Q: The target is prefoldin subunit beta from Methanopyri, and the binder is an antibody Fv.
Target sequence: MAQNVEQQVAQLQQLQQQLSSIVAQKQQLELQLREIERALKELDEIEEDTKVYKTVGGLLIEADRDEVKEELEDRKETLELRVKTLEKQEKRLQQQIENLQKRLQKALQQAEGGGGAGAA
Starting heavy-chain and light-chain sequences: VH: EVKLVESGGGLVKPGGSLKLSCAASGFDIKDFSMSWVRQTPEKRLEWVVSIRRSGQEFYLDSVKGRFTVSRDNARNILYLQMTSLRSEDTAMYFCARGGGPSGGGSFGMDVWGAGTSVTVSS VL: DVLMTQTPLSLPVSLGDQASISCRSSQTLQDDLEILFLDWFLQKPGQSPKLLIYKDDFRASGVPDRFSGSGSGTDFTLKISRVEAEDLGVYYCFQDFFLPYTFGGGTKLEIK

Backbone model:
Amino acid sequence: MAQNVEQQVAQLQQLQQQLSSIVAQKQQLELQLREIERALKELDEIEEDTKVYKTVGGLLIEADRDEVKEELEDRKETLELRVKTLEKQEKRLQQQIENLQKRLQKALQQAEGGGGAGAA
Amino acid sequence: EVKLVESGGGLVKPGGSLKLSCAASGFDIKDFSMSWVRQTPEKRLEWVVSIRRSGQEFYLDSVKGRFTVSRDNARNILYLQMTSLRSEDTAMYFCARGGGPSGGGSFGMDVWGAGTSVTVSS
Amino acid sequence: DVLMTQTPLSLPVSLGDQASISCRSSQTLQDDLEILFLDWFLQKPGQSPKLLIYKDDFRASGVPDRFSGSGSGTDFTLKISRVEAEDLGVYYCFQDFFLPYTFGGGTKLEIK
């Protein structure tokens, strides 16, 4: 009974740490998505014959506008998929945490009630 | 309604030429990567070529120099010009929307035509 | 070229059974964002291939939730929780991470 409660508390803390890490990763990717969306908006607003440059290893080199746009669109699409994956993991962890919190709350109530064999 | 319809298949002799067409409706082909995929008589699927939104083209090595993909965006038609045809090119040829690492405007090859048959036989 | 090995070649099932189809790639299909570039197609008799699953575990539009994908790096699995008659046909895995893009050899799902 007391060892099972201690194991459940440790498991809950582990799940909460995992959830925090997933949320932080998702927020980082969402910042990158906003920057890409801003760049795509700028590319759509410039004239077609405007010269475009990209950074390659610290160098600024002239690039084809349509190829740069497609590179950004491709990166946006893969980032969106990664965010969807993290959202699935976040939802699963939230459900696991909620379920474990319910079991822990019942176990603590039984232990405080002074003698139920709550392991049953 | 999103739809792809291939045409232009037929029987040709080795060394011959054939031009396939893929008419698209319900979307603009300029906004997507477009692909040709073929299915051999043994039922193996083989990716042949993709053309990306930017116009970049990627070919299976065995068809480089013999096959040319192109688009007519105004008519919404994808083409596959085939030359120097070999018996190994015998297959059902499918037009597909999508293809490539990011899917190029779609997630995977999400729309396929019914295919057009190409037979290369002496 | 990336070799895509599917097993089994043929999978006889009864309606209502769970089915599991394996695809193994000769190289990792995972990018720097941990996206897995592995798609699944179903080709029913007399039809063109139809996208079921893209990028390992995302269901295509209109695909029932009895279909699920999973995988890591080089090993991928398609599961059907309860096989229905409309699920019969040939399943192909496909990678578009390395040129040339390649399909697996197919797995025929058929009634026993």
Structures and binding effects alike are computed by a model, not measured in a laboratory, and residues are numbered sequentially along each chain. The first edit is light-chain I35W, in CDR-L1. Ile35 packs against the target's Leu81 and Arg82. What does the much larger Trp do there?

A: Predicted binding is greatly reduced, so the parent sequence stays as it was. Trp35 still packs on Leu81 and Arg82, but the modelled pose shifts. On the heavy chain, Ser54 loses its packing on target Asp66 and Glu67, and Ser102 its packing on Asp74, while Pro101 gains contact with Glu77. The likely reason is bulk: the local contacts survive, but the larger ring system seems to disturb the rest of the interface.

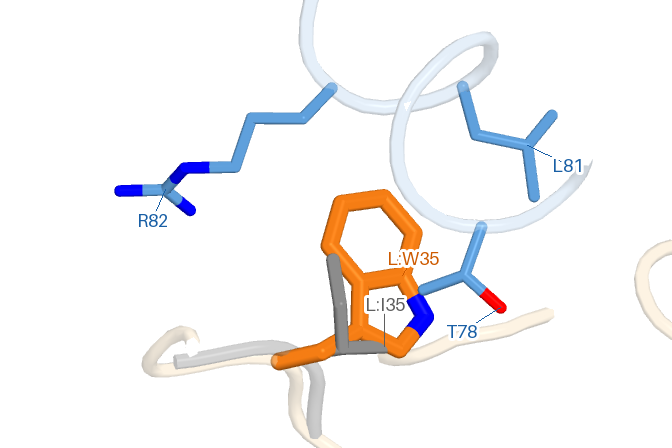
Light-chain I35W, with the old side chain in gray, the new one in orange and target residues Thr78, Leu81 and Arg82 in blue. The close-ups each come from a single predicted structure, whose polar contacts are dashed; some don't hold up in repeat predictions, and the text doesn't count them.

Q: The next step joins two light-chain CDR-L1 edits, L33K/F37W. Leu33 packs on target Arg75, Thr78 and Leu79, and its backbone hydrogen-bonds to Arg82. Phe37 only grazes Thr78. How does the pair fare?

A: It fares badly, with predicted binding greatly reduced and the parent sequence kept. The model finds no placement for this variant that can be trusted, so its new contacts can't be described. One plausible factor is that Lys33 puts a positive charge beside Arg75 and Arg82, where a greasy side chain had been. Since the edits come together, the share of each remains unknown.

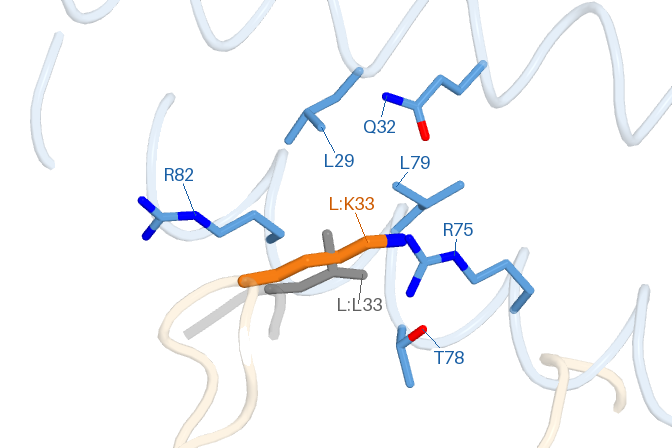
Light-chain L33K, with target residues Gln32, Arg75, Thr78 and Arg82 among those drawn.

Q: Back to light-chain position 35, this time with I35V. The parent sequence still has Ile35 against target Leu81 and Arg82, and Val is slightly smaller. What happens?

A: Predicted binding is improved, and I35V is carried forward. Val35 keeps its packing on Leu81 but no longer packs on Arg82. Fewer contacts don't themselves explain a gain. Taken with the Trp result, though, this suggests that the site prefers a compact greasy side chain to a bulky one.

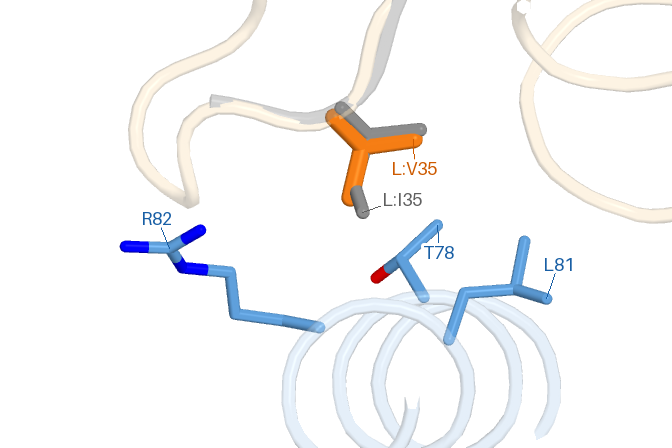
Light-chain I35V, shown with target residues Thr78, Leu81 and Arg82.

Q: Now the heavy chain, with R52Y in CDR-H2. What is Arg52 doing before the edit?

A: It packs on target Glu70 and forms salt bridges with Glu70 and Asp74. With Tyr in its place, predicted binding is greatly reduced, and the edit is dropped. The model gives no dependable pose for the variant, so any new contacts are unknown. The probable cause is lost charge: Tyr is neutral and cannot form a salt bridge with either acid.

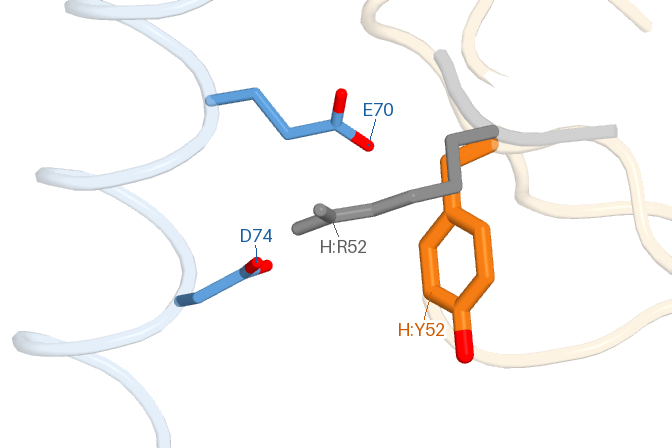
Heavy-chain R52Y, shown with target residues Glu70 and Asp74.

Q: The following step is heavy-chain G105N, in CDR-H3. Gly105 has no side chain to offer, but its backbone hydrogen-bonds to target Glu77. Does adding a polar side chain matter?

A: Hardly: predicted binding is essentially unchanged, and the parent sequence keeps Gly105. Asn105 makes only slight contact with Glu77 and loses the backbone hydrogen bond. Heavy-chain Ser102 picks up a hydrogen bond to the same Glu77, which may offset that loss.

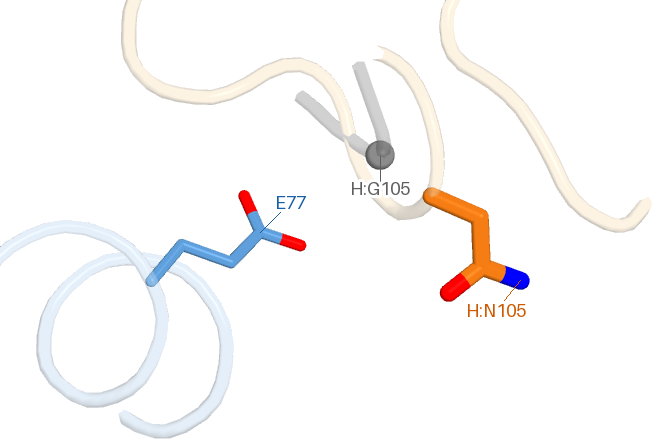
Heavy-chain G105N, shown with target residue Glu77.

Q: Next comes a pair across the two chains, heavy-chain R53L with light-chain D31E. Arg53, in CDR-H2, packs on target Glu70 and Glu73, forms salt bridges with Glu70, Glu73, Asp74 and Glu77, and hydrogen-bonds to Glu70 through its backbone. Asp31, in CDR-L1, has only marginal contact with Thr78. What is the outcome?

A: Predicted binding is greatly reduced, and neither edit is kept. No reliable pose emerges, so there are no new contacts to report. Leu carries no charge and cannot replace Arg53's salt bridges to four acidic residues, which probably matters more than the conservative swap of Asp for Glu. The pair alone doesn't prove that split.

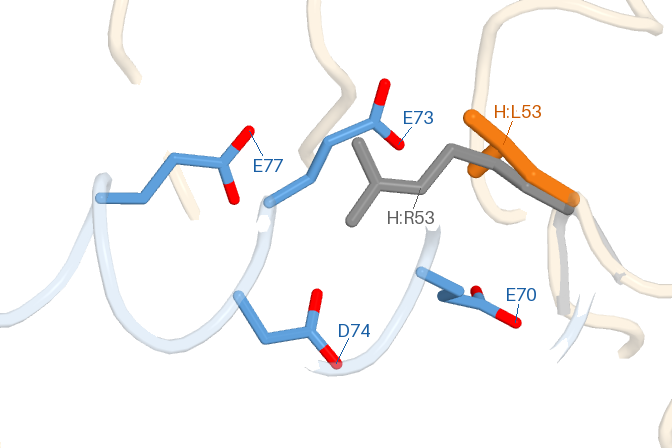
Heavy-chain R53L, shown with target residues Glu70, Glu73, Asp74 and Glu77.

Q: Then take heavy-chain position 53 by itself, with R53N. Asn is polar but uncharged, and the Arg it replaces has the same cluster of acidic partners. Is polarity enough?

A: Not by this prediction. Predicted binding is again greatly reduced, this time with a single edit responsible, and the parent sequence stands. Asn53 just brushes Glu73. Heavy-chain Ser54 also loses its packing on target Asp66 and Glu67 and its backbone hydrogen bond to Glu70. A new hydrogen bond from light-chain Tyr54 to Lys84 doesn't make up for this. The missing positive charge is the likeliest reason.

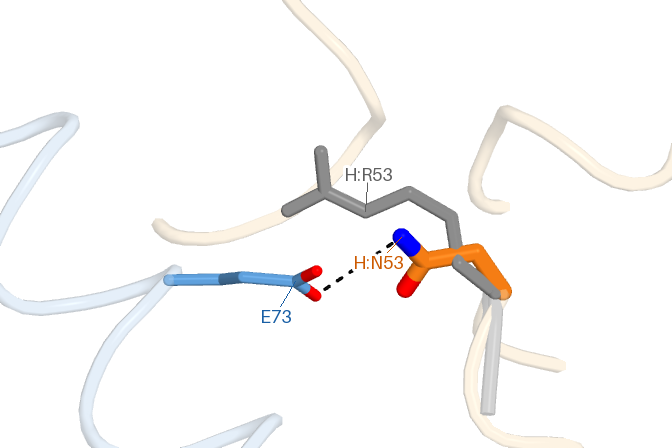
Heavy-chain R53N, shown with target residue Glu73.

Q: A longer neutral side chain comes next, in heavy-chain R53Q, paired with light-chain F58I. Arg53 still has its salt bridges to the target's acids. Phe58, in CDR-L2, packs on target Leu81 and Lys84. Does the extra length help?

A: There is no sign that it does: predicted binding is greatly reduced, and both edits are set aside. The variant's modelled placement is too uncertain to read contacts from. Gln, like Asn and Leu, lacks the charge that Arg53 uses, which fits the pattern at this position. What F58I contributes cannot be separated out.

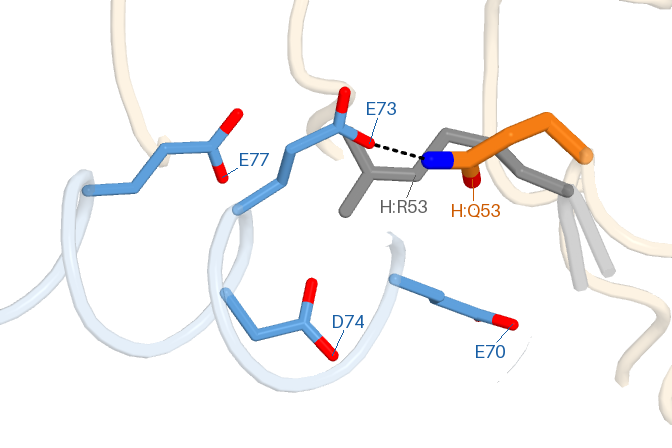
Heavy-chain R53Q, shown with target residues Glu70, Glu73, Asp74 and Glu77.

Q: The next step is light-chain D32P, in CDR-L1. What does Asp32 provide?

A: It provides a salt bridge to target Arg75. Replacing it with Pro leaves predicted binding greatly reduced, so Asp32 stays. Pro32 has no lasting contact with the target. Elsewhere, light-chain Leu33 stops packing on Arg75, and heavy-chain Ser54 and Gln56 stop packing on Glu67, while light-chain Phe58 gains packing on Lys88. Losing the negative charge opposite Arg75 is a likely part of the cause.

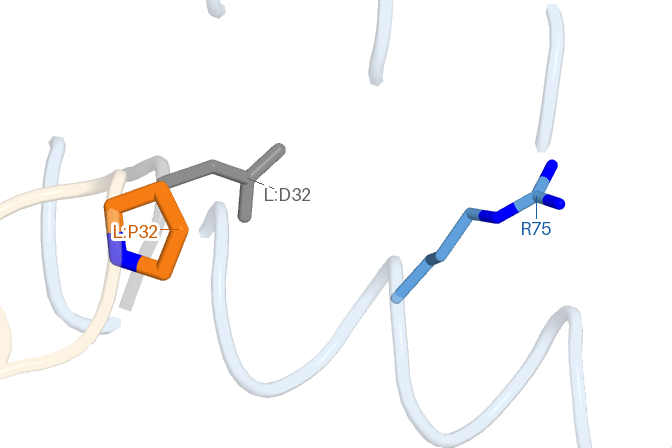
Light-chain D32P, shown with target residue Arg75.

Q: Now two heavy-chain edits together, R52H/F107L. Arg52 has its salt bridges to target Glu70 and Asp74, and Phe107, in CDR-H3, packs on Leu81. His can carry a positive charge, and Leu remains greasy. How do they do?

A: Predicted binding is greatly reduced, and the parent sequence is retained. The model offers no pose firm enough to show what His52 or Leu107 touches. His is mostly neutral near physiological pH, so it is probably a weak stand-in for Arg beside two acids. The smaller Leu107 may matter too, and this pair cannot tell them apart.

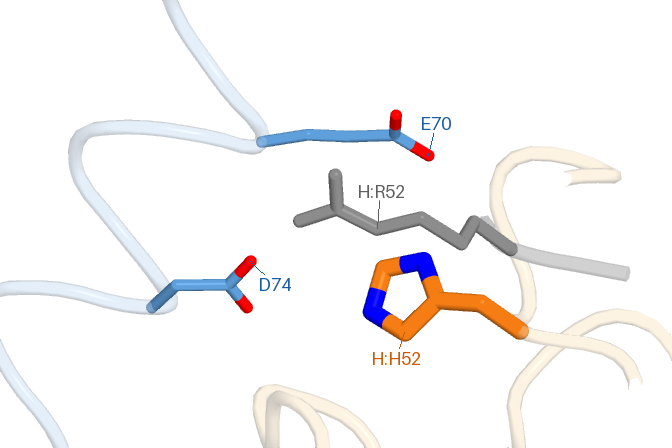
Heavy-chain R52H, shown with target residues Glu70 and Asp74.

Q: The light chain takes the next pair, E34A/F58R. Glu34, in CDR-L1, packs on target Arg82 and forms a salt bridge with it. Phe58 packs on Leu81 and Lys84. What follows?

A: Predicted binding is greatly reduced, and neither edit is carried forward. Once more the variant has no trustworthy pose. Both changes look unfavorable on charge: Ala34 cannot pair with Arg82, and Arg58 brings a positive charge towards Lys84. Which one does more harm is not resolved.

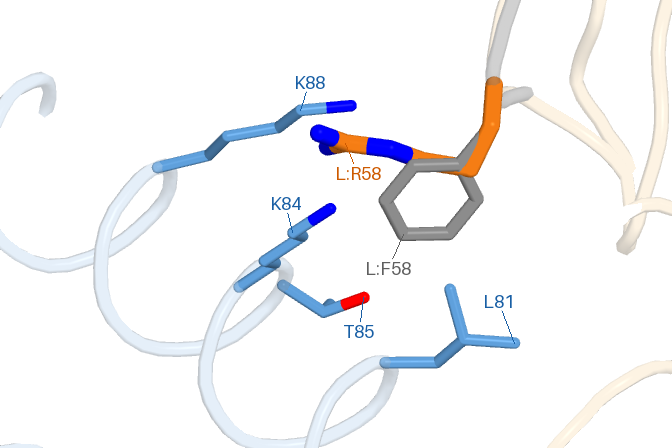
Light-chain F58R, with target residues Leu81, Lys84 and Lys88 among those drawn.

Q: Then heavy-chain R52K/S54A, both in CDR-H2. Arg52 has the contacts already described. Ser54 packs on target Asp66, Glu67 and Glu70, and makes hydrogen bonds to Glu70, one of them through its backbone. What does this pair do?

A: Predicted binding is improved, and both edits join the parent sequence. Lys52 still packs on Glu70 and keeps the salt bridge to Asp74, but not the one to Glu70. Ala54 keeps its packing on Asp66 and Glu67 and its backbone hydrogen bond to Glu70. Neighboring Arg53 loses its salt bridge to Glu77. With contacts lost and none gained, the interface doesn't explain the improvement. It does suggest that Lys52 suits the acidic surface by keeping the positive charge. The credit belongs to the pair.

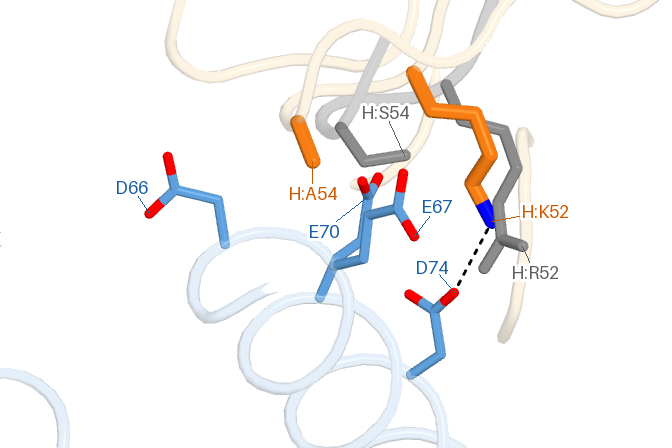
Heavy-chain R52K/S54A, shown with target residues Asp66, Glu67, Glu70 and Asp74.

Q: With those edits in place, the next step is heavy-chain S33D/G105S. Ser33, in CDR-H1, lies at the edge of contact with target Glu70, and Gly105 is now only lightly in touch with Glu77. What changes?

A: Predicted binding is greatly reduced, and the parent sequence is unchanged. Neither new residue holds a steady contact with the target. Arg53 regains its salt bridge to Glu77 but loses its packing on and salt bridge to Glu70. Ala54 loses its packing on Glu67, while Gln56 gains packing on Glu70. Asp33 adds a negative charge near an acidic surface, so repulsion is a reasonable suspicion, though the pair leaves it unproven.

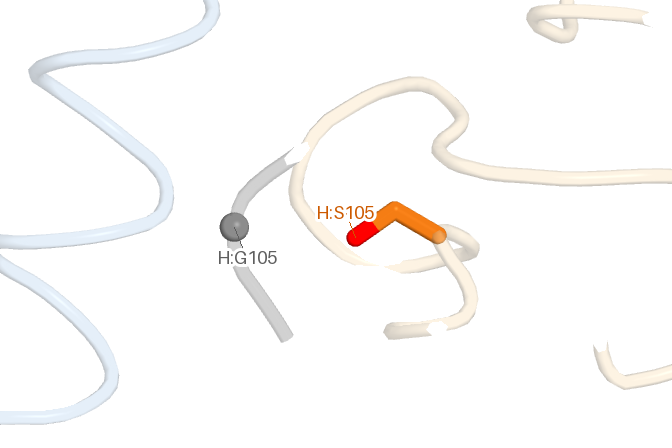
Heavy-chain G105S, with no target residue close enough to be drawn.

Q: And heavy-chain Q56L, in CDR-H2? Gln56 packs on target Glu67, and Leu is similar in size but greasy.

A: Predicted binding is reduced, plainly though less drastically than in many other steps, and Gln56 remains. Leu56 still packs on Glu67. Around it, Lys52 loses its salt bridge to Asp74 and Ala54 its packing on Glu67, although Arg53 gains packing on Glu73 and a salt bridge to Glu77, and Gly104 gains a backbone hydrogen bond to Glu77. A greasy side chain is probably a poorer match than a polar one beside an acid.

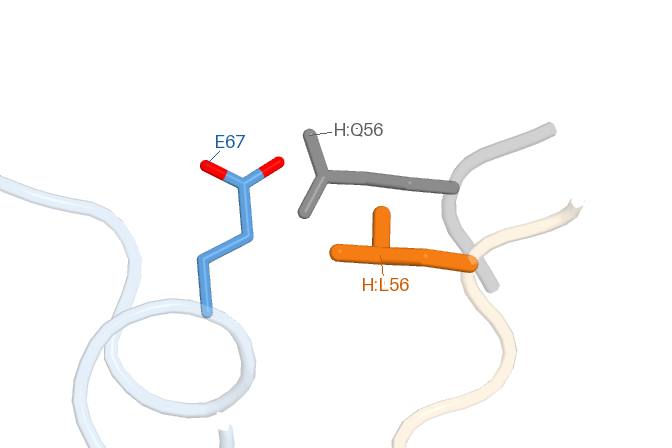
Heavy-chain Q56L, shown with target residue Glu67.

Q: Which sequence is the overall best, then?

A: It is the parent sequence as it now stands, with light-chain I35V and heavy-chain R52K/S54A. Its predicted binding is improved over the start, and the model has moderate confidence in its interface.
Final heavy-chain and light-chain sequences: VH: EVKLVESGGGLVKPGGSLKLSCAASGFDIKDFSMSWVRQTPEKRLEWVVSIKRAGQEFYLDSVKGRFTVSRDNARNILYLQMTSLRSEDTAMYFCARGGGPSGGGSFGMDVWGAGTSVTVSS VL: DVLMTQTPLSLPVSLGDQASISCRSSQTLQDDLEVLFLDWFLQKPGQSPKLLIYKDDFRASGVPDRFSGSGSGTDFTLKISRVEAEDLGVYYCFQDFFLPYTFGGGTKLEIK

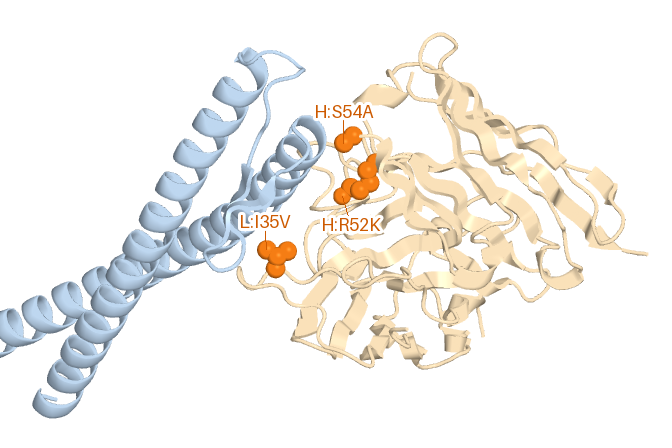
The whole final complex, with the target in pale blue, the binder in pale orange and the side chains that differ from the start as orange spheres.

Q: What does this target want from a binder?

A: The predictions favor matching two kinds of surface. Heavy-chain CDR-H2 faces acids, including Asp66, Glu67, Glu70, Glu73 and Asp74. Position 53 there wants Arg: Asn fails alone, and Leu and Gln fail in pairs. Position 52 wants a full positive charge, with Lys accepted alongside S54A, Tyr rejected, and His rejected in a pair. Position 54 tolerates a small Ala, at least beside Lys52, and position 56 favors polar Gln over Leu.

The light chain meets a mixed surface of Arg75, Thr78, Leu79, Leu81, Arg82 and Lys84. Position 32 favors Asp, opposite Arg75, over Pro. Position 35 favors compact Val over Ile, and Ile over bulky Trp. Keeping Leu33, Glu34 and Phe58 looks prudent, but their replacements were only tried in pairs, so that advice is tentative.

In heavy-chain CDR-H3, position 105 seems indifferent to Asn, while Ser there and Leu at 107 appear only in failed pairs. Above all, avoid removing positive charge opposite the acids, and be wary of adding negative charge there or positive charge near the target's Arg and Lys residues.